Designing a nanobody against a putative pterin-4-alpha-carbinolamine dehydratase

The starting design is a 114-residue nanobody set against a mostly helical surface of a bacterial protein, a putative pterin-4-alpha-carbinolamine dehydratase. Every structure and outcome described here is computed rather than measured.

Target sequence: MPETLNPQQFNDLDNWDVDEKGQKISRSFKFKDFKEAWAFMSKCADYAEKMDHHPEWSNVYNKVEVTLTTHDAGGLTQKDLHLAQAMNSFSG

Starting design: QVQLVETGGGLVQPGGSLRLSCTASGFTLSDYYNTWYRQAPGKQRELVAVIWDKDGSQNYTDSVRGRFTISRDNTKNMVYLQMNSLKPEDTAVYYCNVPNDDSWGQGTQVTVSS

Folding the sequences together gives this model.
């Protein structure tokens, strides 16, 4: 059973918000245009698929809204942290 | 059985350089994207760099961009992390990994201290 992480373990994660219950993290990414947003999403999708951990997300034009949680654990795990870190590196 | 072994760590002064190596047994590293992570005492393991299997492109966390370079030598089945302009904040145990982060090696200690 994957171990859940508490909100303080996300203190060094730039630009992500932890929800009030400490069960989800979220970030809004904004790009120059749709093509850049889609390229970002495509890279994230490949990474997520290979780590077997997938985001809840949506896209409108140049904006990508991302929420990460581990449903099986009922909260946040290391997979949420690592995927968030990867997404940050892909947006830079 | 996938096994990854990290080497090349050590003690270095600020501004110095180190080159870390990752060797794999039981599989071919270039079939996967490869990552370096690091973990400082009391902190969560954080992503440092990714090298992509498809095109060899690279991504870095902001704190190391421009200073660290991830690379791969397919003939030796090795992945490297060249670390230049090292700072005390880079002190950590460094791990290499492949997709599905269930398997972690022992890592290699990097200590940046005057």
């Amino acid at each position: 059973m994957p171990e859940t992480l508490n909100p303080q373990q996300f203190n060094d994660l730039d630009n992500w918000d932890v929800d009030e219950k400490g069960q989800k993290i979220s970030r809004s990414f904004k790009f120059k245009d749709f093509k850049e947003a889609w390229a970002f999403m495509s890279k994230c999708a490949d990474y997520a698929e290979k780590m077997d951990h997938h985001p809840e997300w949506s896209n409108v034009y140049n904006k990508v809204e991302v929420t990460l949680t581990t449903h099986d654990a009922g909260g946040l795990t290391q997979k949420d942290l690592h995927l968030a870190q990867a997404m940050n590196s892909f947006s830079g | 059985q996938v096994q990854l072994v990290e080497t090349g760590g050590g003690l270095v002064q600020p501004g110095g350089s180190l080159r870390l190596s990752c060797t794999a047994s039981g599989f071919t590293l270039s079939d996967y994207y490869n990552t370096w992570y690091r973990q400082a005492p009391g902190k969560q393991r954080e992503l440092v760099a990714v090298i992509w299997d498809k095109d060899g492109s690279q991504n870095y966390t902001d704190s190391v961009r421009g200073r660290f370079t991830i690379s791969r030598d397919n003939t030796k089945n090795m992945v490297y992390l060249q670390m230049n302009s090292l700072k005390p904040e880079d002190t950590a145990v460094y791990y290499c990994n492949v997709p599905n982060d269930d398997s972690w090696g022992q890592g290699t200690q990097v200590t940046v201290s005057s």

Numbering is sequential along each chain, without an antibody scheme. The binder's CDR loops gather around the target's K43, D46, Y47, K50 and F90. Its framework also takes part: Y37 and W104 rest on target H82, and the backbones of R45 and L47 hydrogen-bond to target Q85. All mutations are in the binder.

1. Problem: In CDR1, Y33 lies against target Y47 and K50 and hydrogen-bonds to the Y47 backbone, while T35 grazes Y47. What do Y33N and T35M do together? Solution: The pair is predicted to be strongly deleterious. No reliable binding arrangement emerges, and neither mutation can be blamed separately.

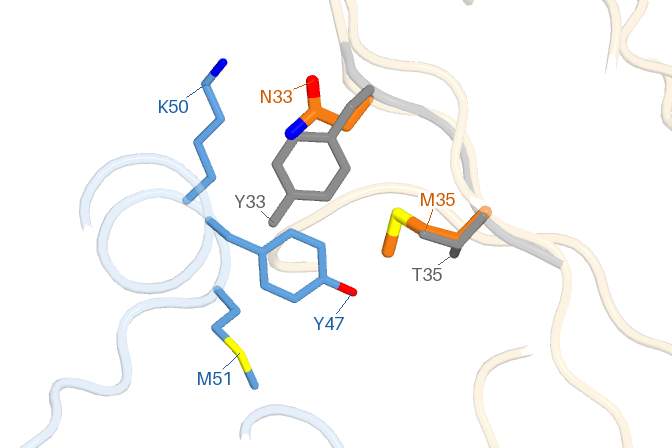
Y33N and T35M overlaid on the earlier pose near target Y47, K50 and M51, with old side chains gray, new ones orange and target residues blue. Only one of the repeated predictions is pictured each time, with dashes for its possible hydrogen bonds; a bond that most other predictions lack is treated as absent in the text.

2. Problem: What if Y33R alone replaces that tyrosine beside target Y47 and K50? Solution: Predicted affinity decreases sharply, and the binder's placement becomes uncertain. A positive charge probably sits poorly so near the target's lysine.

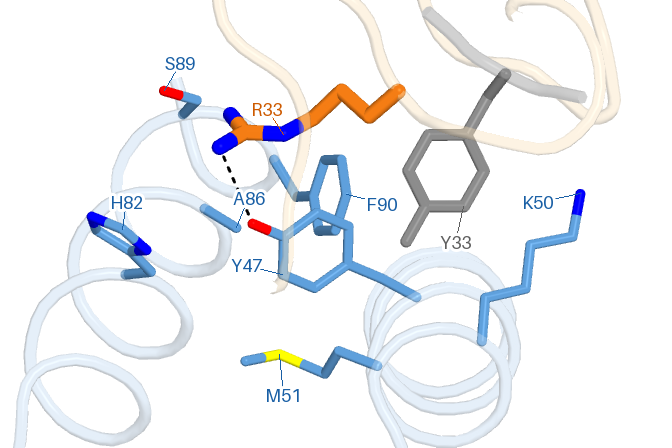
Y33R with target Y47, K50, M51 and F90.

3. Problem: W52 in CDR2 covers target K43, D46, Y47 and F90. How does W52E fare? Solution: It is predicted to be beneficial and becomes the best design so far. E52 gives up that packing and lies near the like-charged target D46, so its own contacts do not explain the gain. Removing bulk may let its neighbors settle: Y33 now hydrogen-bonds to D46 and P99 reaches target Y47, although binder K54 loses its salt bridge to D46.

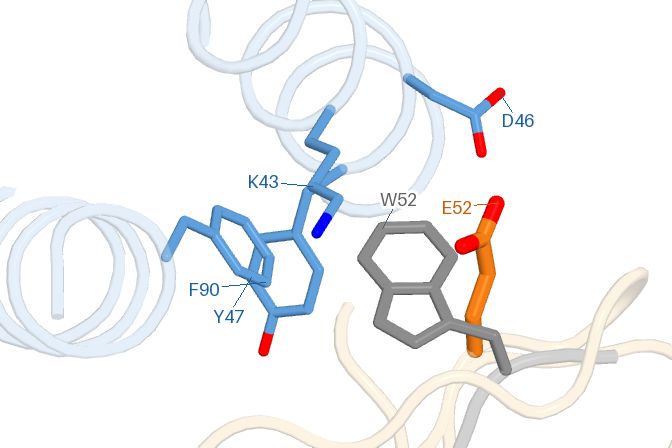
W52E with target K43, D46, Y47 and F90.

4. Problem: D53 in CDR2 forms a salt bridge with target K50, and P99 in CDR3 touches target Y47, K50 and M51. Do D53K and P99L help? Solution: The pair is expected to hurt. K53 puts a positive charge beside K50, and both L99 and binder N100 are out of contact with M51. Either mutation could be responsible.

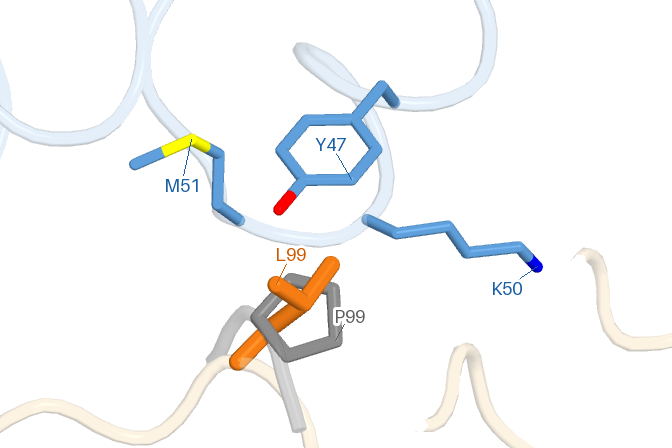
P99L with target Y47, K50 and M51.

5. Problem: What does P99F alone do at the patch of target Y47, K50 and M51? Solution: The calculation disfavors it. F99 touches the same three residues, so the contacts offer no explanation, though a large ring may be hard to accommodate.

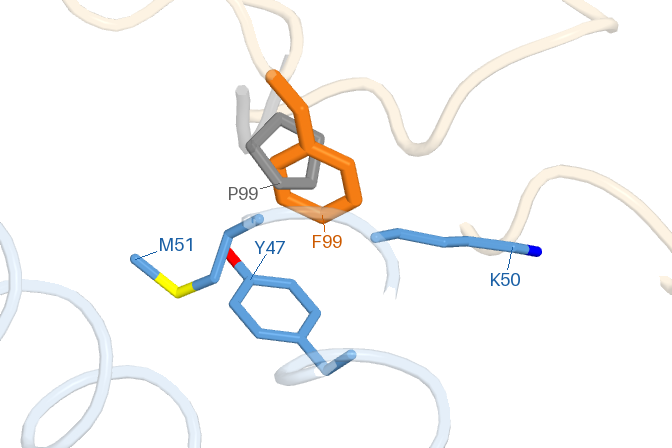
P99F with target Y47, K50 and M51.

6. Problem: N59 in CDR2 rests against target S89 and F90. What follows from N59R? Solution: Predicted affinity falls steeply. R59 keeps F90 but approaches the positive target K43, and the framework loses contact with target A86 and G92. Repulsion and added length may outweigh a new salt bridge between E52 and that lysine.

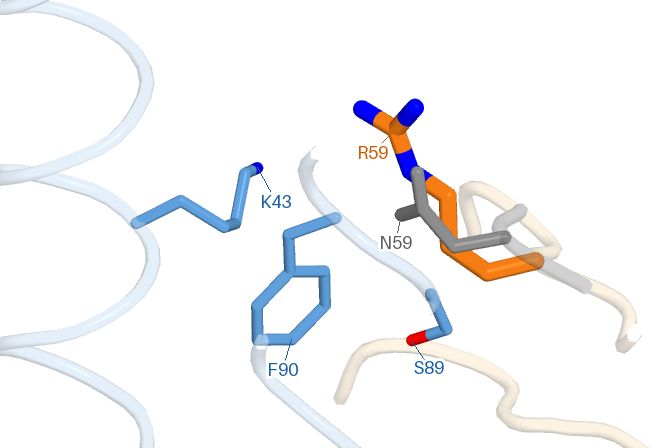
N59R with target K43, S89 and F90.

7. Problem: Y33 now hydrogen-bonds to target D46 and lies against D46, Y47 and K50. Can Y33M take over? Solution: The mutation is predicted to be deleterious. Methionine keeps the packing but cannot supply the hydrogen bond, a possible cost that new contacts from binder Y37 and V50 to target Y47 do not offset.

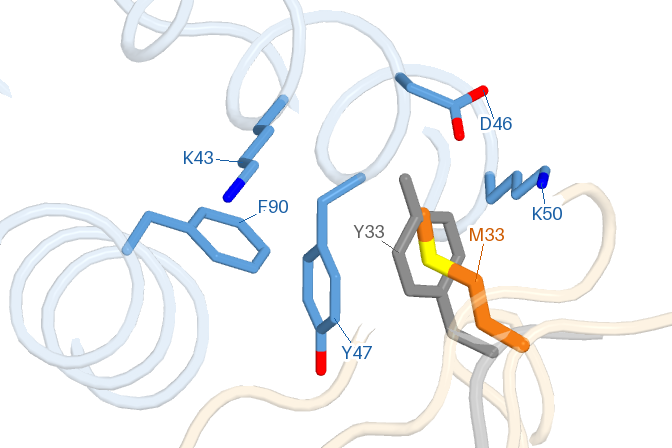
Y33M with target D46, Y47 and K50.

8. Problem: With Y33 bonded to target D46 and N59 against target S89 and F90, what do Y33H and N59G do? Solution: Together they are expected to hurt. H33 preserves the tyrosine's contacts, but G59 hardly reaches the target, and framework contacts with target L81, H82 and Q85 are lost. Keeping the bond to D46 is apparently not enough.

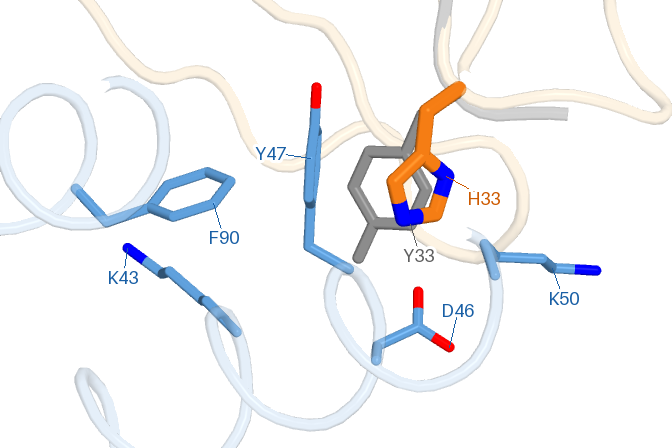
Y33H with target D46, Y47 and K50.

9. Problem: Both Y33 and E52 sit by target D46, one hydrogen-bonded and the other sharing its charge. What about Y33W with E52P? Solution: The pair is predicted to be neutral and is not kept. W33 retains the bond and reaches target F90, while P52 has no lasting contact. New hydrogen bonds from T35 and N59 bring no net gain.

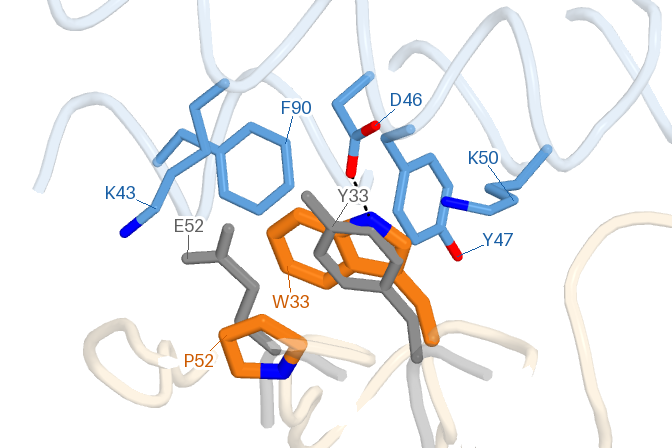
Y33W and E52P with target D46, Y47, K50 and F90.

10. Problem: N59 touches target S89 and F90, and N100 in CDR3 touches target M51. How do the more hydrophobic N59I and N100Y perform? Solution: The calculation strongly disfavors them and yields no dependable complex. Which asparagine matters more is unresolved.

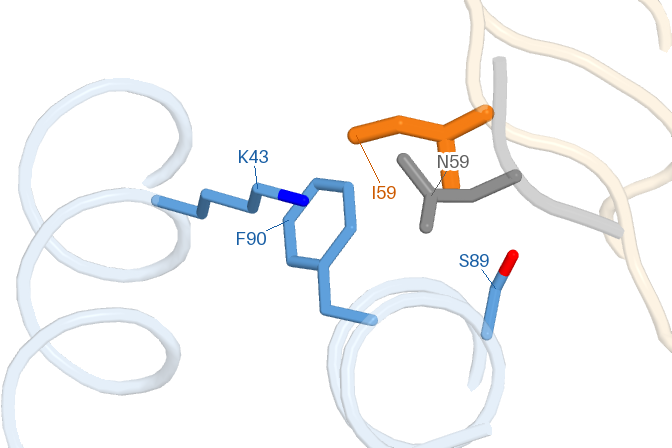
N59I with target K43, S89 and F90.

11. Problem: T35 now sits against target Y47. Does T35S, which removes one methyl group, matter? Solution: It is predicted to be highly deleterious. S35 only brushes Y47, and N100 loses target M51. The methyl probably helps seat the binder against the ring.

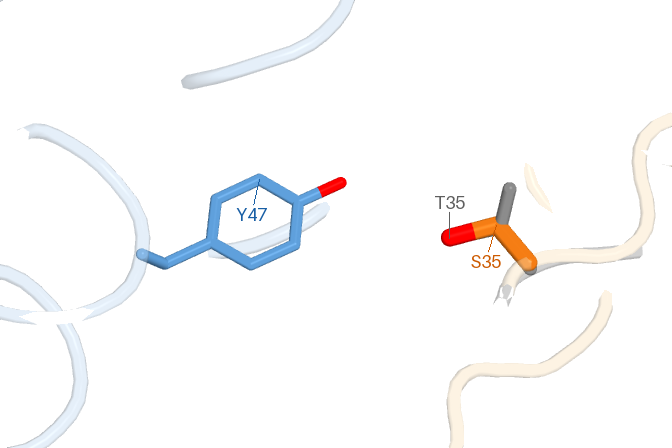
T35S with target Y47.

12. Problem: Y33 and P99 both touch target Y47 and K50. What happens with Y33N and P99E? Solution: Predicted affinity decreases. N33 still bonds to target D46 but packs only against Y47, while E99 keeps the proline's contacts without forming a salt bridge to K50. N100 again loses target M51. The thinner packing may contribute.

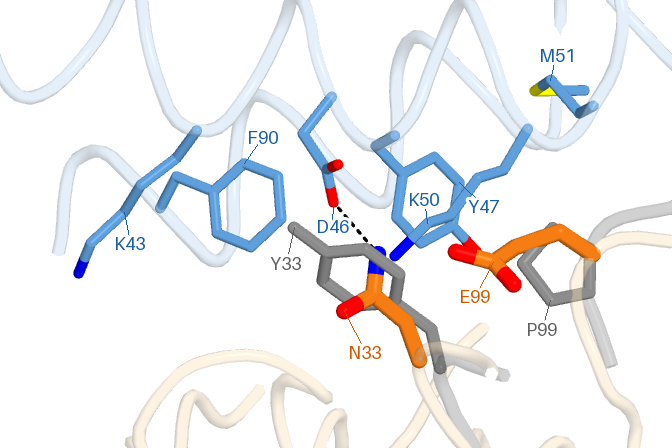
Y33N and P99E with target D46, Y47, K50 and M51.

13. Problem: Binder V50 in CDR2 lightly touches target Y47, S89 and F90. Is there room for V50P? Solution: It is expected to hurt badly, leaving no trustworthy pose. Proline lacks a backbone NH and may distort the strand that supports CDR2.

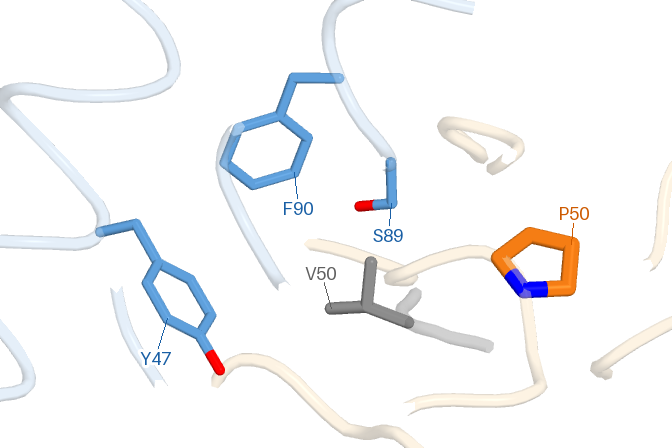
V50P overlaid on the earlier pose near target Y47, S89 and F90.

14. Problem: D53 pairs with target K50, and P99 meets target Y47, K50 and M51. What results from D53A and P99Y? Solution: The pair is strongly disfavored by the calculation, with no settled interface. Removing the acid and adding a large ring are both plausible causes.

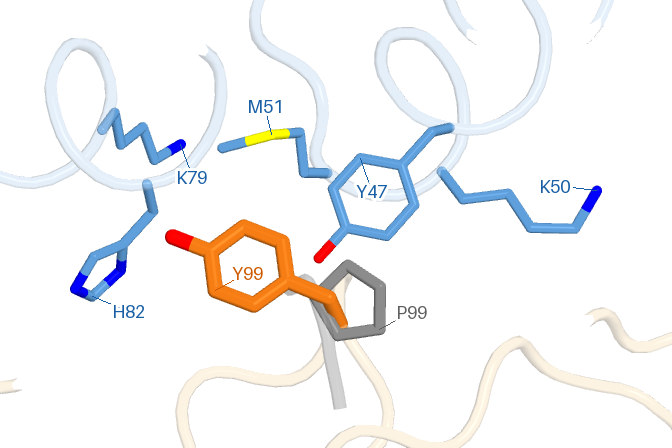
P99Y with target Y47, K50 and M51.

15. Problem: Y33 spans target D46, Y47 and K50, and P99 adds contact with target M51. How do the β-branched Y33T and P99V fare? Solution: Predicted affinity increases, making this the best design so far. T33 hydrogen-bonds to K50, V99 keeps all the proline's contacts, and binder V50 closes onto Y47. The framework loses a salt bridge to target D12 and the W104 contact with target H82. Compact side chains may fit more closely, but the credit belongs to the pair.

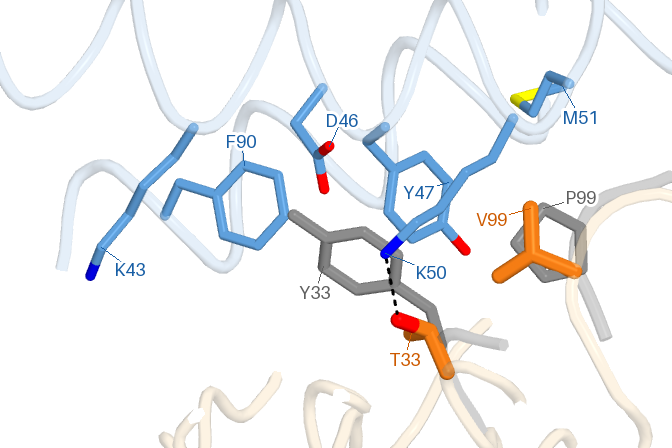
Y33T and P99V with target D46, Y47, K50 and M51.

16. Problem: D53 attracts target K50 but also lies near the like-charged target D46. Is D53W a useful trade? Solution: It is predicted to be very deleterious. W53 leans on K50, but the salt bridge and T33's hydrogen bond are gone. This suggests that the attraction is worth more than the nearby repulsion costs.

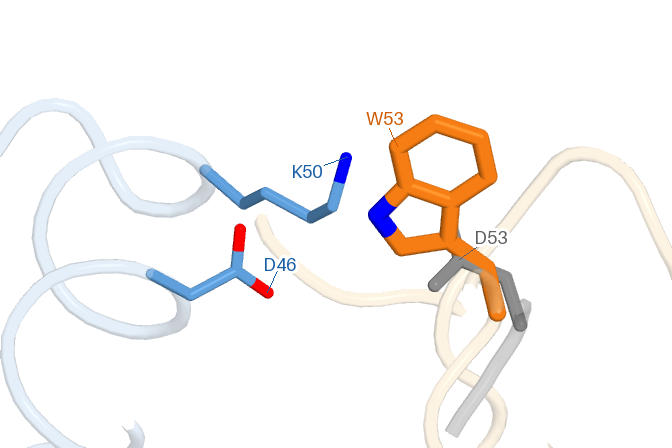
D53W with target D46 and K50.

17. Problem: E52 also lies near target D46. What does E52S do? Solution: It is expected to help and is carried forward. S52 makes no persistent target contact, and T33 switches from bonding with target K50 to packing against it. Relief of repulsion is a likely reason, since this acid had no salt bridge to compensate.

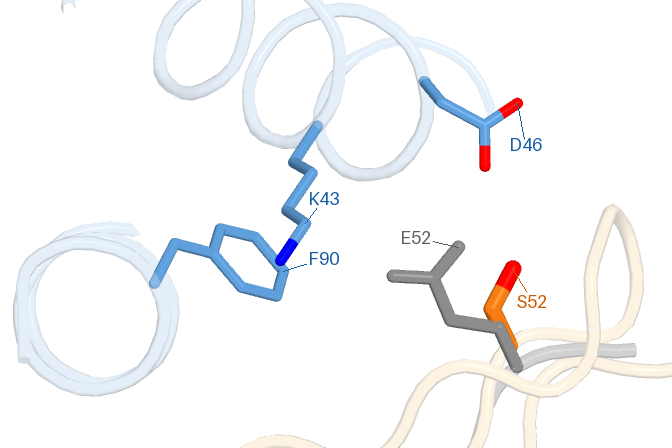
E52S with target K43, D46 and F90.

18. Problem: S52 has no stable partner on the target. Can S52G dispense with its side chain? Solution: Predicted affinity decreases. G52 has no partner either, and although T33 regains its bond to target K50, framework hydrogen bonds to target Q85 and S89 disappear. Glycine may leave CDR2 too flexible.

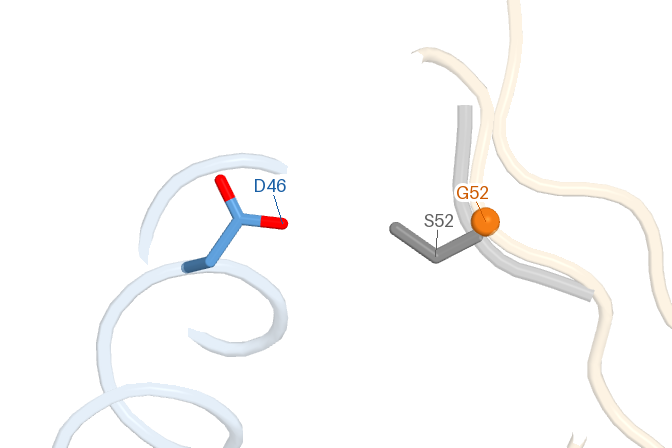
S52G with target D46.

19. Problem: V99 fits against target Y47, K50 and M51. What does V99W do there? Solution: It is expected to hurt severely, and no convincing pose is found. As with phenylalanine earlier, the ring is probably too large.

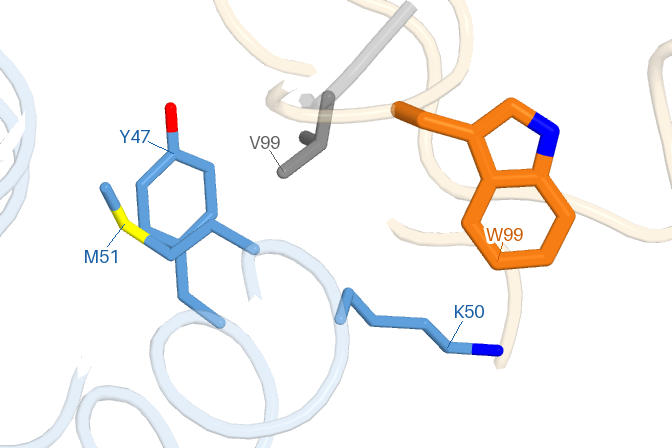
V99W with target Y47, K50 and M51.

The overall best is variant 17, which differs from the start by Y33T, W52S and P99V. Its predicted binding is far better than the starting design's, and its interface is modelled with confidence.

Final design: QVQLVETGGGLVQPGGSLRLSCTASGFTLSDYTNTWYRQAPGKQRELVAVISDKDGSQNYTDSVRGRFTISRDNTKNMVYLQMNSLKPEDTAVYYCNVVNDDSWGQGTQVTVSS

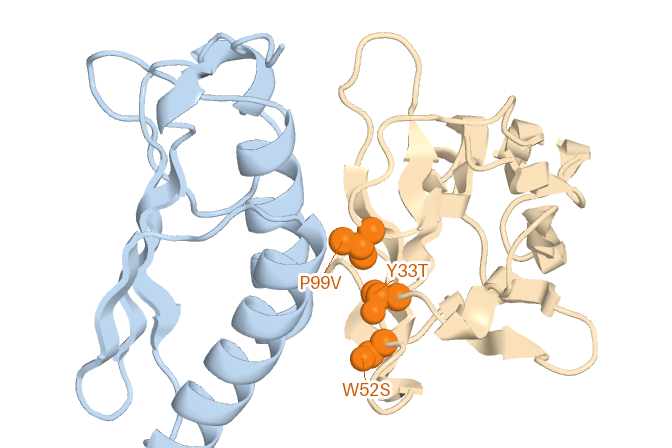
The final complex, with the target pale blue, the binder pale orange and the side chains that differ from the start as orange spheres.

The predictions favor compact side chains around the target's Y47, K50 and M51. Threonine at binder position 33 and valine at 99 are favored as a pair, supported by T35, V50 and N100, and an acid at 53 supplies the salt bridge to target K50. Position 52 does best with a small, uncharged serine, and N59 suits the edge formed by target K43, S89 and F90. The framework completes the interface, with Y37 on target H82, Q44 on Q9 and L81, the backbones of R45 and L47 bonded to Q85, and R65 bonded to the backbone of S89.

The calculations disfavor arginine at 33 or 59, near the target's lysines, as well as large rings at 99 and loss of the acid at 53. They also weigh against trimming T35 to serine, placing proline at 50, or shrinking position 52 all the way to glycine.